Biochemist: The target is a DUF2922 domain-containing protein from Bacillota, possibly just one domain of it: MAATLEMVFRNEAGKTSTISLADPKDGLTQAQVQAVMQDIITRNIFHTSNGNLVEFADARVRTSETVSLS

The starting design is a 92-residue minibinder: SEAELIALLKRHFETLARLMREAAGGELVVAPNDDPIEFNVERLERHPREAVDAAISLQRGFFSLLAPKAAADPDVRESRRLLRRIKVVAAQ

Here is the predicted structure of the unmutated complex.
């Protein structure tokens, strides 16, 4: 099973930007992830063509599975 | 030197950017309408000390979210290596 953590931010223009991390820990809570996302916002070392990252929008884990039929 | 520090910081954040792109899947577009994220080179160059603090804090934060097996990822290893060099150079 493959999992990807998606951390979705809102930039100054109101558009979204996503940071994805492969192989996140099992059992992550929104609070744990949002704390890291807030640190990213506060440090302000990243930006987009539509401005800095300013706000949490979403945090989710996407999973996928490959099932062999042979 | 400050120039060496800035070069190391640029490489460090470029390595983190590779981790983000790899996680988004080369063959699959996860968020097609998102604005691409770039590190702020101008801020890094104007405030290299703050950039060092950010590099330390963000690496700790990102790696706190990863499963233990992610430590074998070459970009995770490279990020750790670069941060050690950044800390040594920043202390000079």
């Amino acid at each position: 099973m493959a999992a990807t953590l998606e951390m979705v931010f809102r930039n100054e223009a109101g558009k979204t930007s996503t940071i994805s991390l492969a192989d996140p820990k099992d059992g992550l809570t929104q609070a744990q992830v949002q704390a890291v996302m807030q640190d990213i916002i506060t440090r302000n070392i990243f930006h987009t063509s539509n401005g800095n990252l300013v706000e949490f929008a979403d945090a989710r884990v996407r999973t996928s599975e490959t099932v062999s039929l042979s | 030197s400050e120039a060496e520090l800035i070069a190391l910081l640029k490489r460090h954040f470029e390595t983190l950017a590779r981790l983000m792109r790899e996680a988004a899947g080369g063959e699959l577009v996860v968020a097609p309408n998102d604005d691409p994220i770039e590190f702020n080179v101008e801020r890094l160059e104007r405030h290299p000390r703050e950039a060092v603090d950010a590099a330390i804090s963000l690496q700790r934060g990102f790696f706190s979210l990863l499963a233990p097996k992610a430590a074998a990822d070459p970009d995770v290893r490279e990020s750790r290596r670069l941060l050690r060099r950044i800390k040594v150079v920043a202390a000079q």

Where do they meet?

Structural biologist: The binder loop from Asp34 to Asn40 runs along the target's Lys15–Ile19 strand and Ile45–Asn50 loop. Binder helix 3 sets Leu58, Phe62 and Leu65 against a hydrophobic surface that includes target Leu21, Val36 and Ile40. All structures and binding outcomes here are computational estimates, not measurements. Each step is compared with the reference, the best design so far.

Biochemist: What does Arg43→Gln do in binder helix 2?

Structural biologist: Predicted binding is about the same, so the start remains the reference. Glutamine keeps arginine's hydrogen bond to the backbone of target Asn44, suggesting that this contact needs no positive charge.

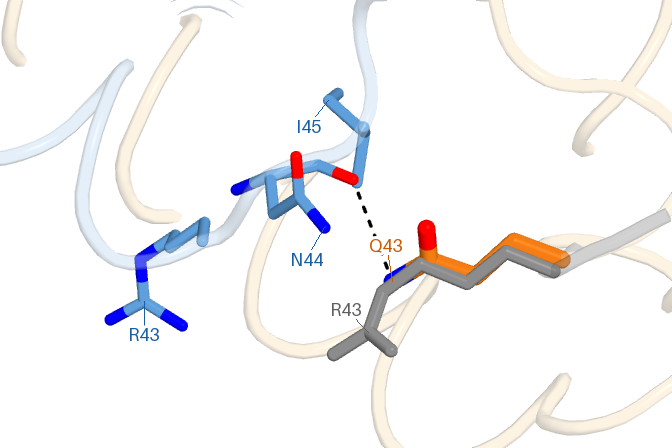
Arg43→Gln, with the old side chain gray, the new one orange, and target Arg43, Asn44 and Ile45 blue. Here and below, any dashes link polar atoms that lie close in one sampled model; the discussion ignores those that don't recur across predictions.

Biochemist: And Ala23→Asn + Ala51→Met + Phe62→Gln?

Structural biologist: That underperforms in silico and is dropped. Binder Phe62 touches target Met7, Leu21, Val36 and Ile40, whereas glutamine retains only Leu21. Binder Asn23 keeps target Ala22 but loses Ser20 and Leu21, while binder Met51 gains target Ile45. Lost hydrophobic contact may matter, but no edit is isolated.

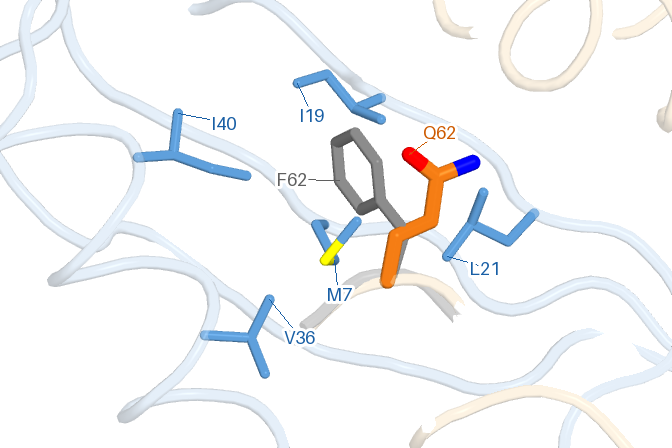
Phe62→Gln beside target Met7, Ile19, Leu21, Val36 and Ile40.

Biochemist: What about Asp34→Arg in the loop?

Structural biologist: It ties in silico and is not kept. Aspartate hydrogen-bonds to target Thr16 and Thr18, while arginine finds no lasting partner. Neighboring binder Asp35 loses target Asn11, Lys15 and Thr16 but bonds to Ser49, which may compensate.

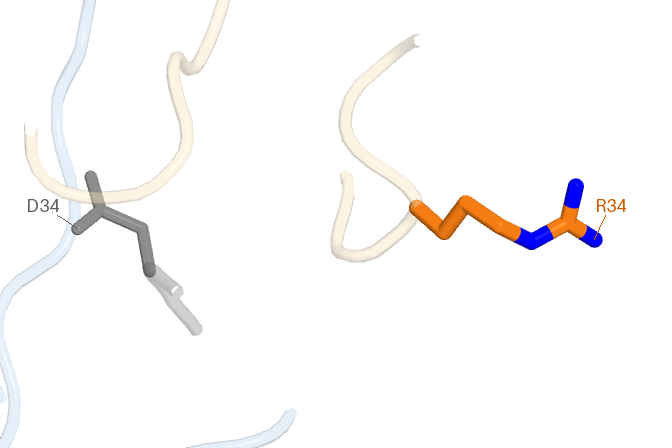
Asp34→Arg, with the old binder laid onto the new pose and no target residue close enough to draw.

Biochemist: And Asp34→His?

Structural biologist: Again predicted binding hardly moves, and aspartate stays. Histidine also lets go of the target strand, and binder Asp35 bonds to target Thr48 and Ser49. The loop seems to have alternative ways to settle.

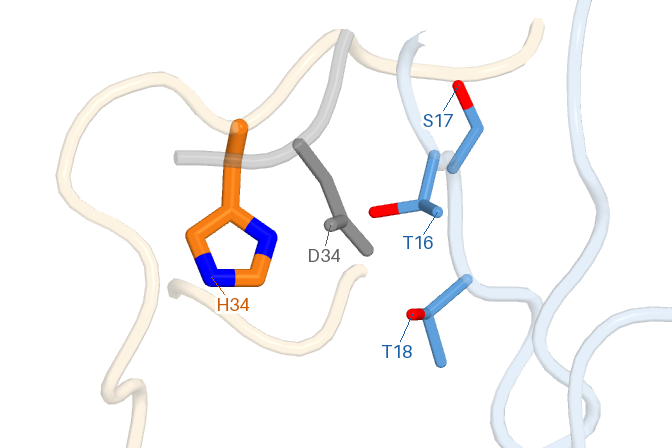
Asp34→His near target Thr16, Ser17 and Thr18.

Biochemist: How does Ile6→Val + Arg43→Gln fare?

Structural biologist: The pair matches the reference in silico and is set aside. Binder position 6, in helix 1, has no stable target contact either way, and binder Gln43 still hydrogen-bonds to target Asn44.

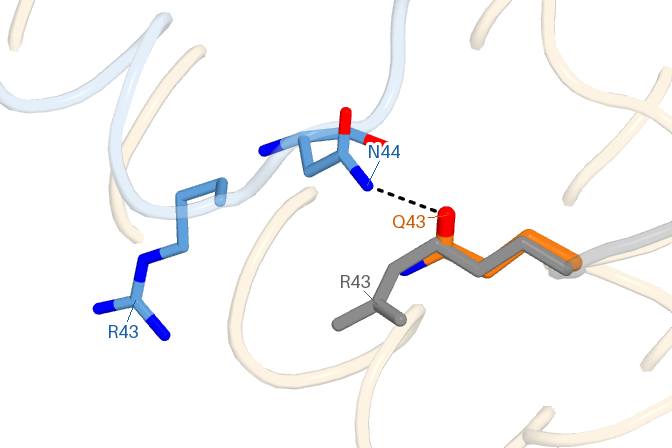
Arg43→Gln beside target Arg43 and Asn44.

Biochemist: What happens with Ser57→Leu in helix 3?

Structural biologist: Predicted affinity is similar, so serine stays. Its hydrogen bonds to target Asp39 and Arg43 give way to leucine resting against the same residues, apparently an even trade.

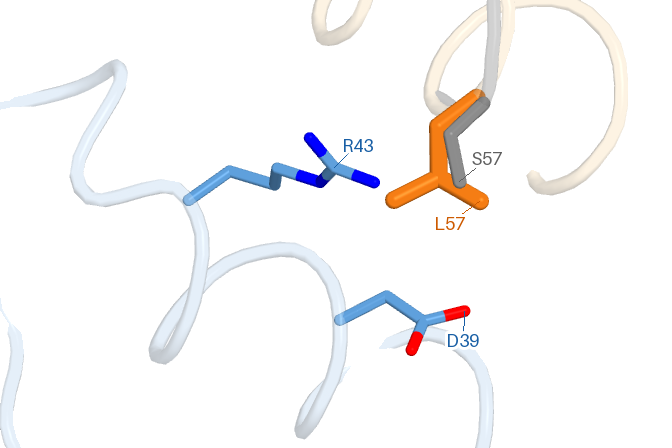
Ser57→Leu beside target Asp39 and Arg43.

Biochemist: And Asp35→Leu + Phe62→Tyr?

Structural biologist: This variant is predicted to bind more weakly and is discarded. Binder Leu35 preserves the backbone bonds but loses aspartate's salt bridge to target Lys15 and hydrogen bonds to Asn11 and Asn50. Binder Tyr62 bonds to the backbone of target Ser20 but leaves Val36 and Ile40. Either edit could be responsible.

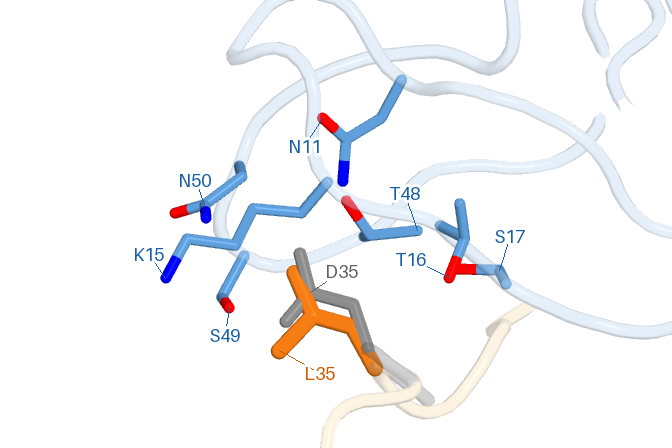
Asp35→Leu among target Asn11, Lys15–Ser17 and Thr48–Asn50.

Biochemist: What about Asp34→Glu + Ile37→Leu?

Structural biologist: They make little difference in silico, and neither is kept. Binder Glu34 holds only target Thr18. Binder Leu37 loses target Thr18 and Phe46 but still meets Ser17, Ile19 and Leu53, so both conservative edits preserve part of the old role.

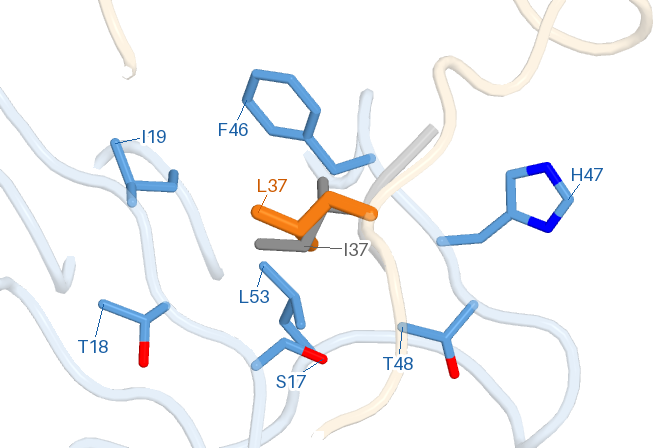
Ile37→Leu among target Ser17–Ile19, Phe46–Thr48 and Leu53.

Biochemist: And Phe13→Thr + Ala54→Lys + Phe62→Trp?

Structural biologist: That is predicted to bind far more weakly, so the reference stands. In helix 1, binder Thr13 loses phenylalanine's contact with target Ile45. Binder Lys54 only grazes target Arg43, where alanine fitted, and brings like charges together. Binder Trp62 trades target Val36 and Ile40 for Ile19. Lost burial, repulsion and bulk could all contribute.

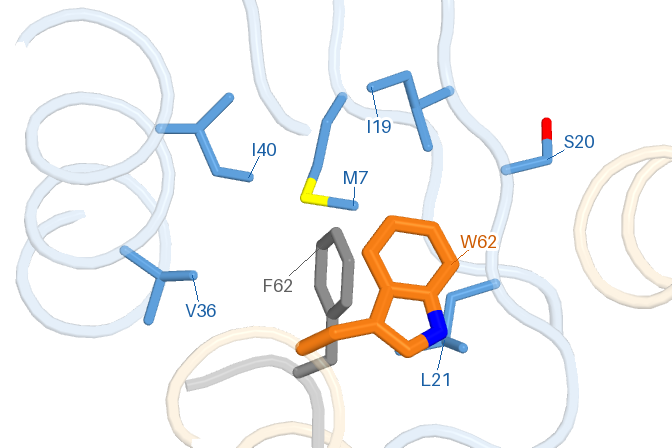
Phe62→Trp among target Met7, Ile19–Leu21, Val36 and Ile40.

Biochemist: How about Leu19→Lys + Ile37→Ala + Ala70→Met?

Structural biologist: The set comes out level in silico and is not adopted. Binder Ala37 gives up isoleucine's close fit against target residues including Ile19 and Phe46, while binder Lys19 stays peripheral. In helix 4, binder Met70 reaches target Asp23, possibly offsetting the loss.

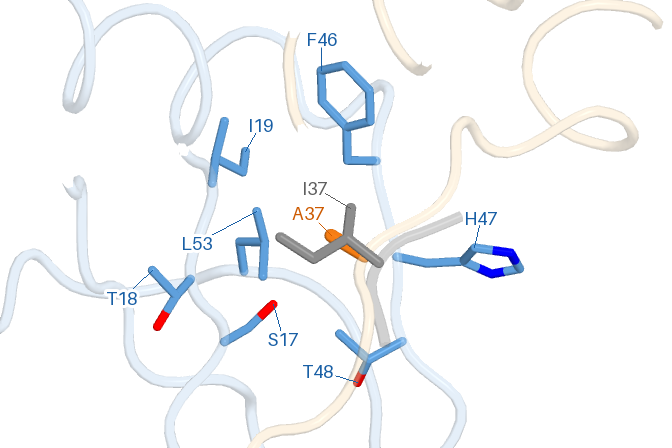
Ile37→Ala among target Ser17–Ile19, Phe46–Thr48 and Leu53.

Biochemist: And Asp35→Asn + Phe62→Ser?

Structural biologist: Predicted binding is roughly unchanged, and the reference holds. Binder Asn35 bonds to target Thr16 and Asn50 but lacks the salt bridge, and binder Ser62 merely brushes target Leu21 and Val36. The contacts don't explain why such losses are tolerated, but neither the charge nor the ring appears indispensable.

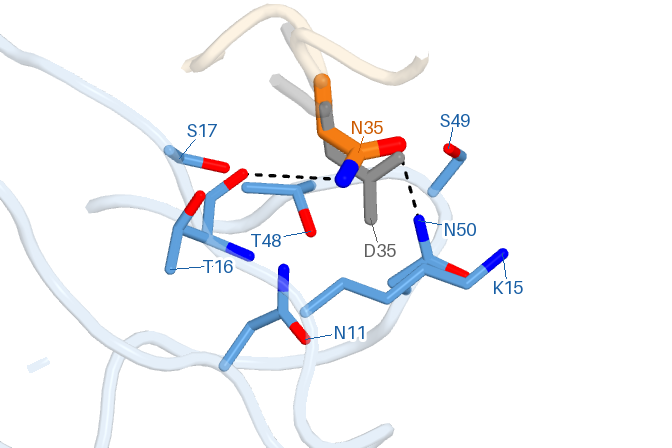
Asp35→Asn among target Asn11, Lys15–Ser17 and Thr48–Asn50.

Biochemist: What does Phe39→Val do in the loop?

Structural biologist: It outperforms the start in silico and becomes the reference. Both side chains lie against target Phe46, but with valine, binder Leu44 and Ala54 reach target Ile45, and binder Arg43 bonds to the backbone of target Arg43. A smaller, beta-branched residue may let this region sit closer, although binder Ile37 loses target Leu53 and binder Phe62 loses target Leu21.

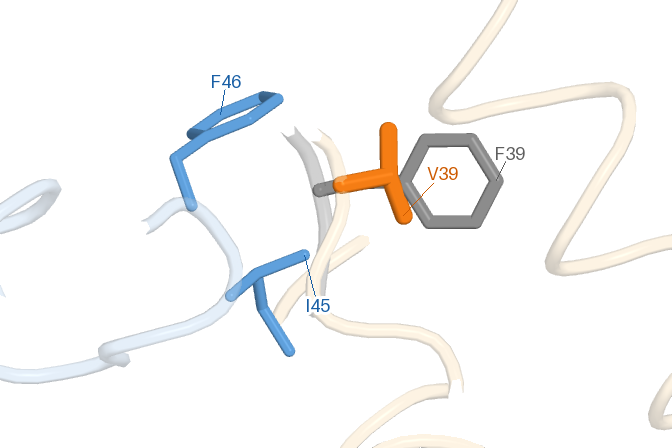
Phe39→Val beside target Ile45 and Phe46.

Biochemist: And Glu22→Lys, in the loop after helix 1?

Structural biologist: It is predicted to bind more tightly and is carried forward. Glutamate has no persistent contact, whereas binder Lys22 pairs its backbone with target Ser20 and Ala22. Binder Met20 also pairs with target Ser20, and binder Ala23 and Ala24 engage target Thr4. These hydrogen bonds use the main chain, so lysine probably helps indirectly, by favoring a loop shape that fits the strand edge.

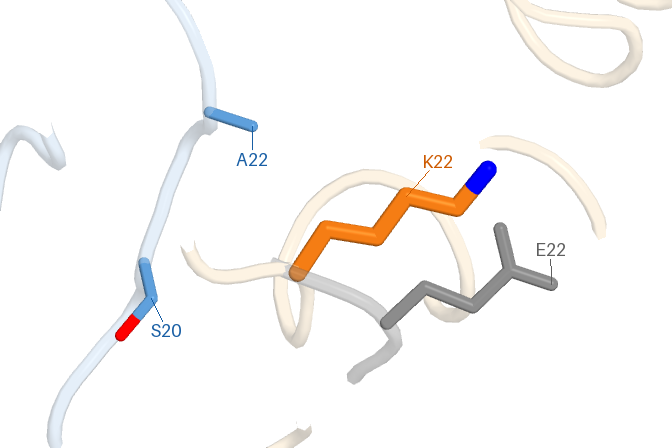
Glu22→Lys beside target Ser20 and Ala22.

Biochemist: What about Lys22→Thr?

Structural biologist: Threonine underperforms in silico, so lysine stays. Its backbone pairing with target Ser20 and Ala22 disappears, as does binder Ala23's contact with target Thr4. Like glutamate, threonine seems not to support that loop shape.

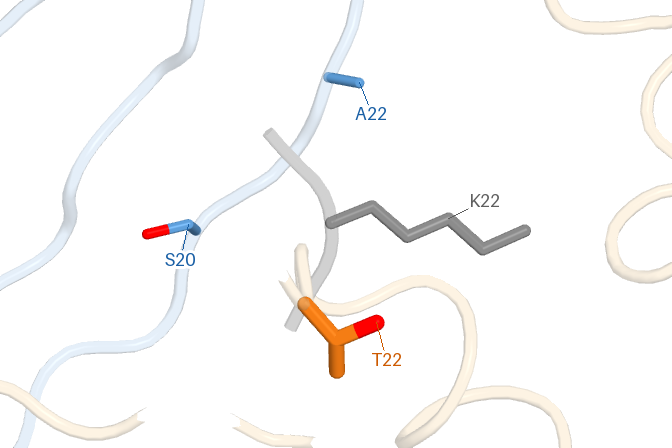
Lys22→Thr beside target Ser20 and Ala22.

Biochemist: And Val39→Ile + Leu44→Ile?

Structural biologist: Tighter binding is predicted, and both join the reference. Binder Ile39 stays against target Phe46. In helix 2, binder Ile44 meets target Ile45, which leucine no longer holds steadily in the outgoing reference. Binder Asn40 and Arg43 also close onto that residue. Better hydrophobic coverage is a plausible reason, though the credit cannot be divided.

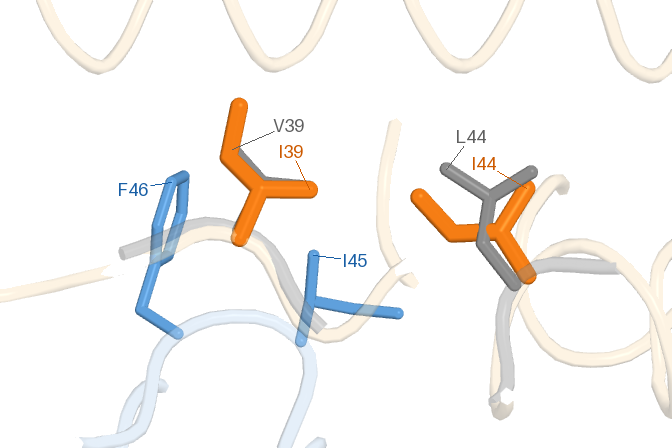
Val39→Ile + Leu44→Ile beside target Ile45 and Phe46.

Biochemist: How does Arg21→Gln + Leu28→Glu fare?

Structural biologist: It draws level in silico and is left out. Binder Gln21 makes a backbone bond to target Ser20, which arginine only skims, while binder Glu28 loses leucine's contact with that serine. The effects may cancel.

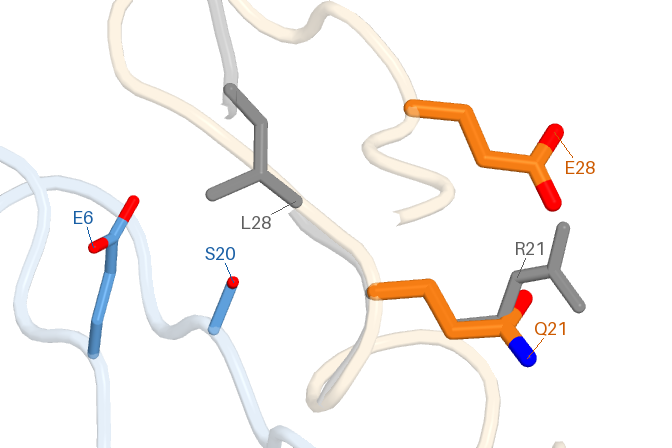
Arg21→Gln + Leu28→Glu near target Glu6 and Ser20.

Biochemist: And Glu4→Lys in helix 1?

Structural biologist: No real change in binding is predicted, so glutamate remains. Neither residue engages the target, which probably explains why reversing the charge matters so little.

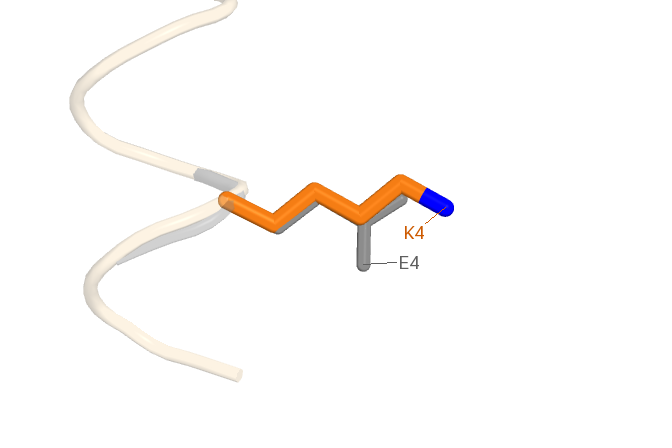
Glu4→Lys, with no target residue close enough to draw.

Biochemist: What about Ala31→Asn?

Structural biologist: It performs like the reference in silico and is not retained. Alanine in this binder loop has no regular partner, and asparagine comes only into glancing contact with target Thr16.

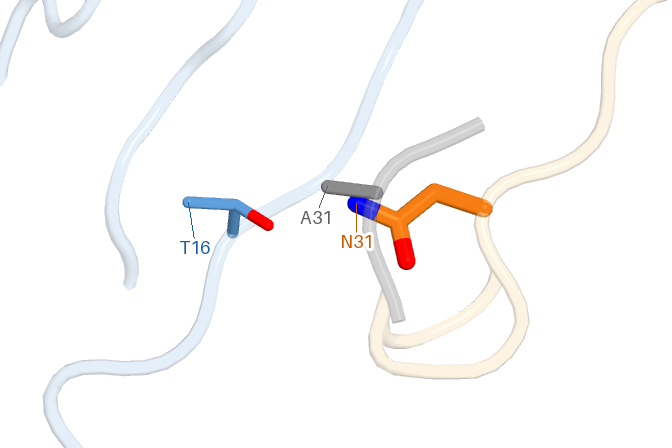
Ala31→Asn near target Thr16.

Biochemist: And Arg43→Thr + Phe62→Ile + Ala67→Gly?

Structural biologist: Together they outperform the reference in silico and are kept. Binder Thr43 gives up the hydrogen bond to the backbone of target Arg43. Binder Ile62 keeps target Leu21 but loses Ile40, and binder Gly67 preserves backbone pairing with target Asp23. Elsewhere, binder Ala70 gains target Asp23 and binder Asp34 settles against target Thr16, while binder Lys22 loses its pairing with target Ser20. These mixed contacts neither explain the gain nor single out an edit.

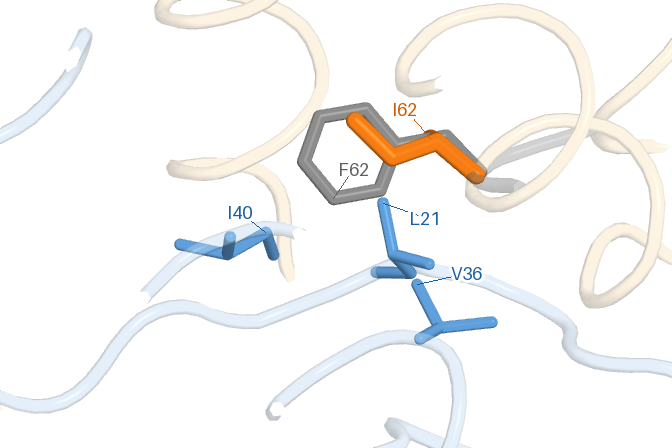
Phe62→Ile near target Leu21, Val36 and Ile40.

Biochemist: Which design is best overall?

Structural biologist: The one carrying Glu22→Lys + Phe39→Ile + Arg43→Thr + Leu44→Ile + Phe62→Ile + Ala67→Gly. It is predicted to bind far more tightly than the start, with a confidently modelled interface.

Its sequence is: SEAELIALLKRHFETLARLMRKAAGGELVVAPNDDPIEINVETIERHPREAVDAAISLQRGIFSLLGPKAAADPDVRESRRLLRRIKVVAAQ

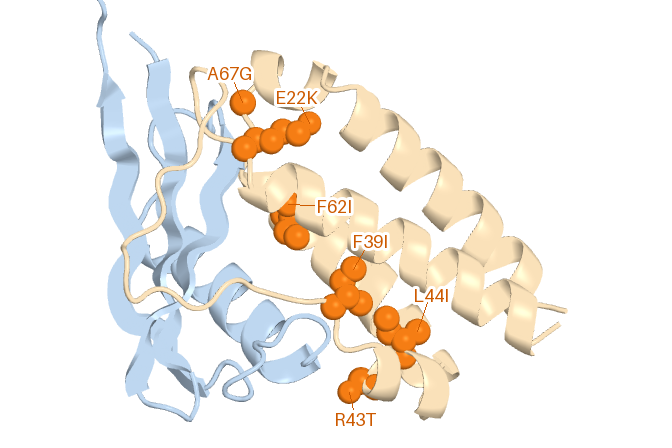
The whole final complex, with the target pale blue, the binder pale orange, and side chains that differ from the start as orange spheres.

Biochemist: So what does this target want from a binder?

Structural biologist: The predictions favor backbone pairing along its exposed edges: binder Met20 and Lys22 with target Ser20 and Ala22, binder Asp35 with target Thr16, binder Glu38 and Asn40 with target His47 and Ile45, and binder Leu65 and Gly67 with target Lys25 and Asp23. At binder position 22, they prefer lysine to glutamate or threonine.

They also favor hydrophobic cover for target Ile45 and Phe46, supplied by binder Phe13, Ala54, Leu58 and a beta-branched valine or isoleucine at 39. Binder Ile62, Leu65 and Leu66 cover the patch around target Leu21. Binder Asp35 suits the polar site at target Asn11, Lys15 and Asn50, while binder positions 34, 37, 43 and 57 tolerate some variety.

The combinations to avoid include those with glutamine, tyrosine or tryptophan at binder position 62, especially tryptophan alongside Thr13 and Lys54. Those edits all come with companions, and serine at 62 is tolerated in another pairing, so the predictions argue against the combinations more firmly than against any one residue.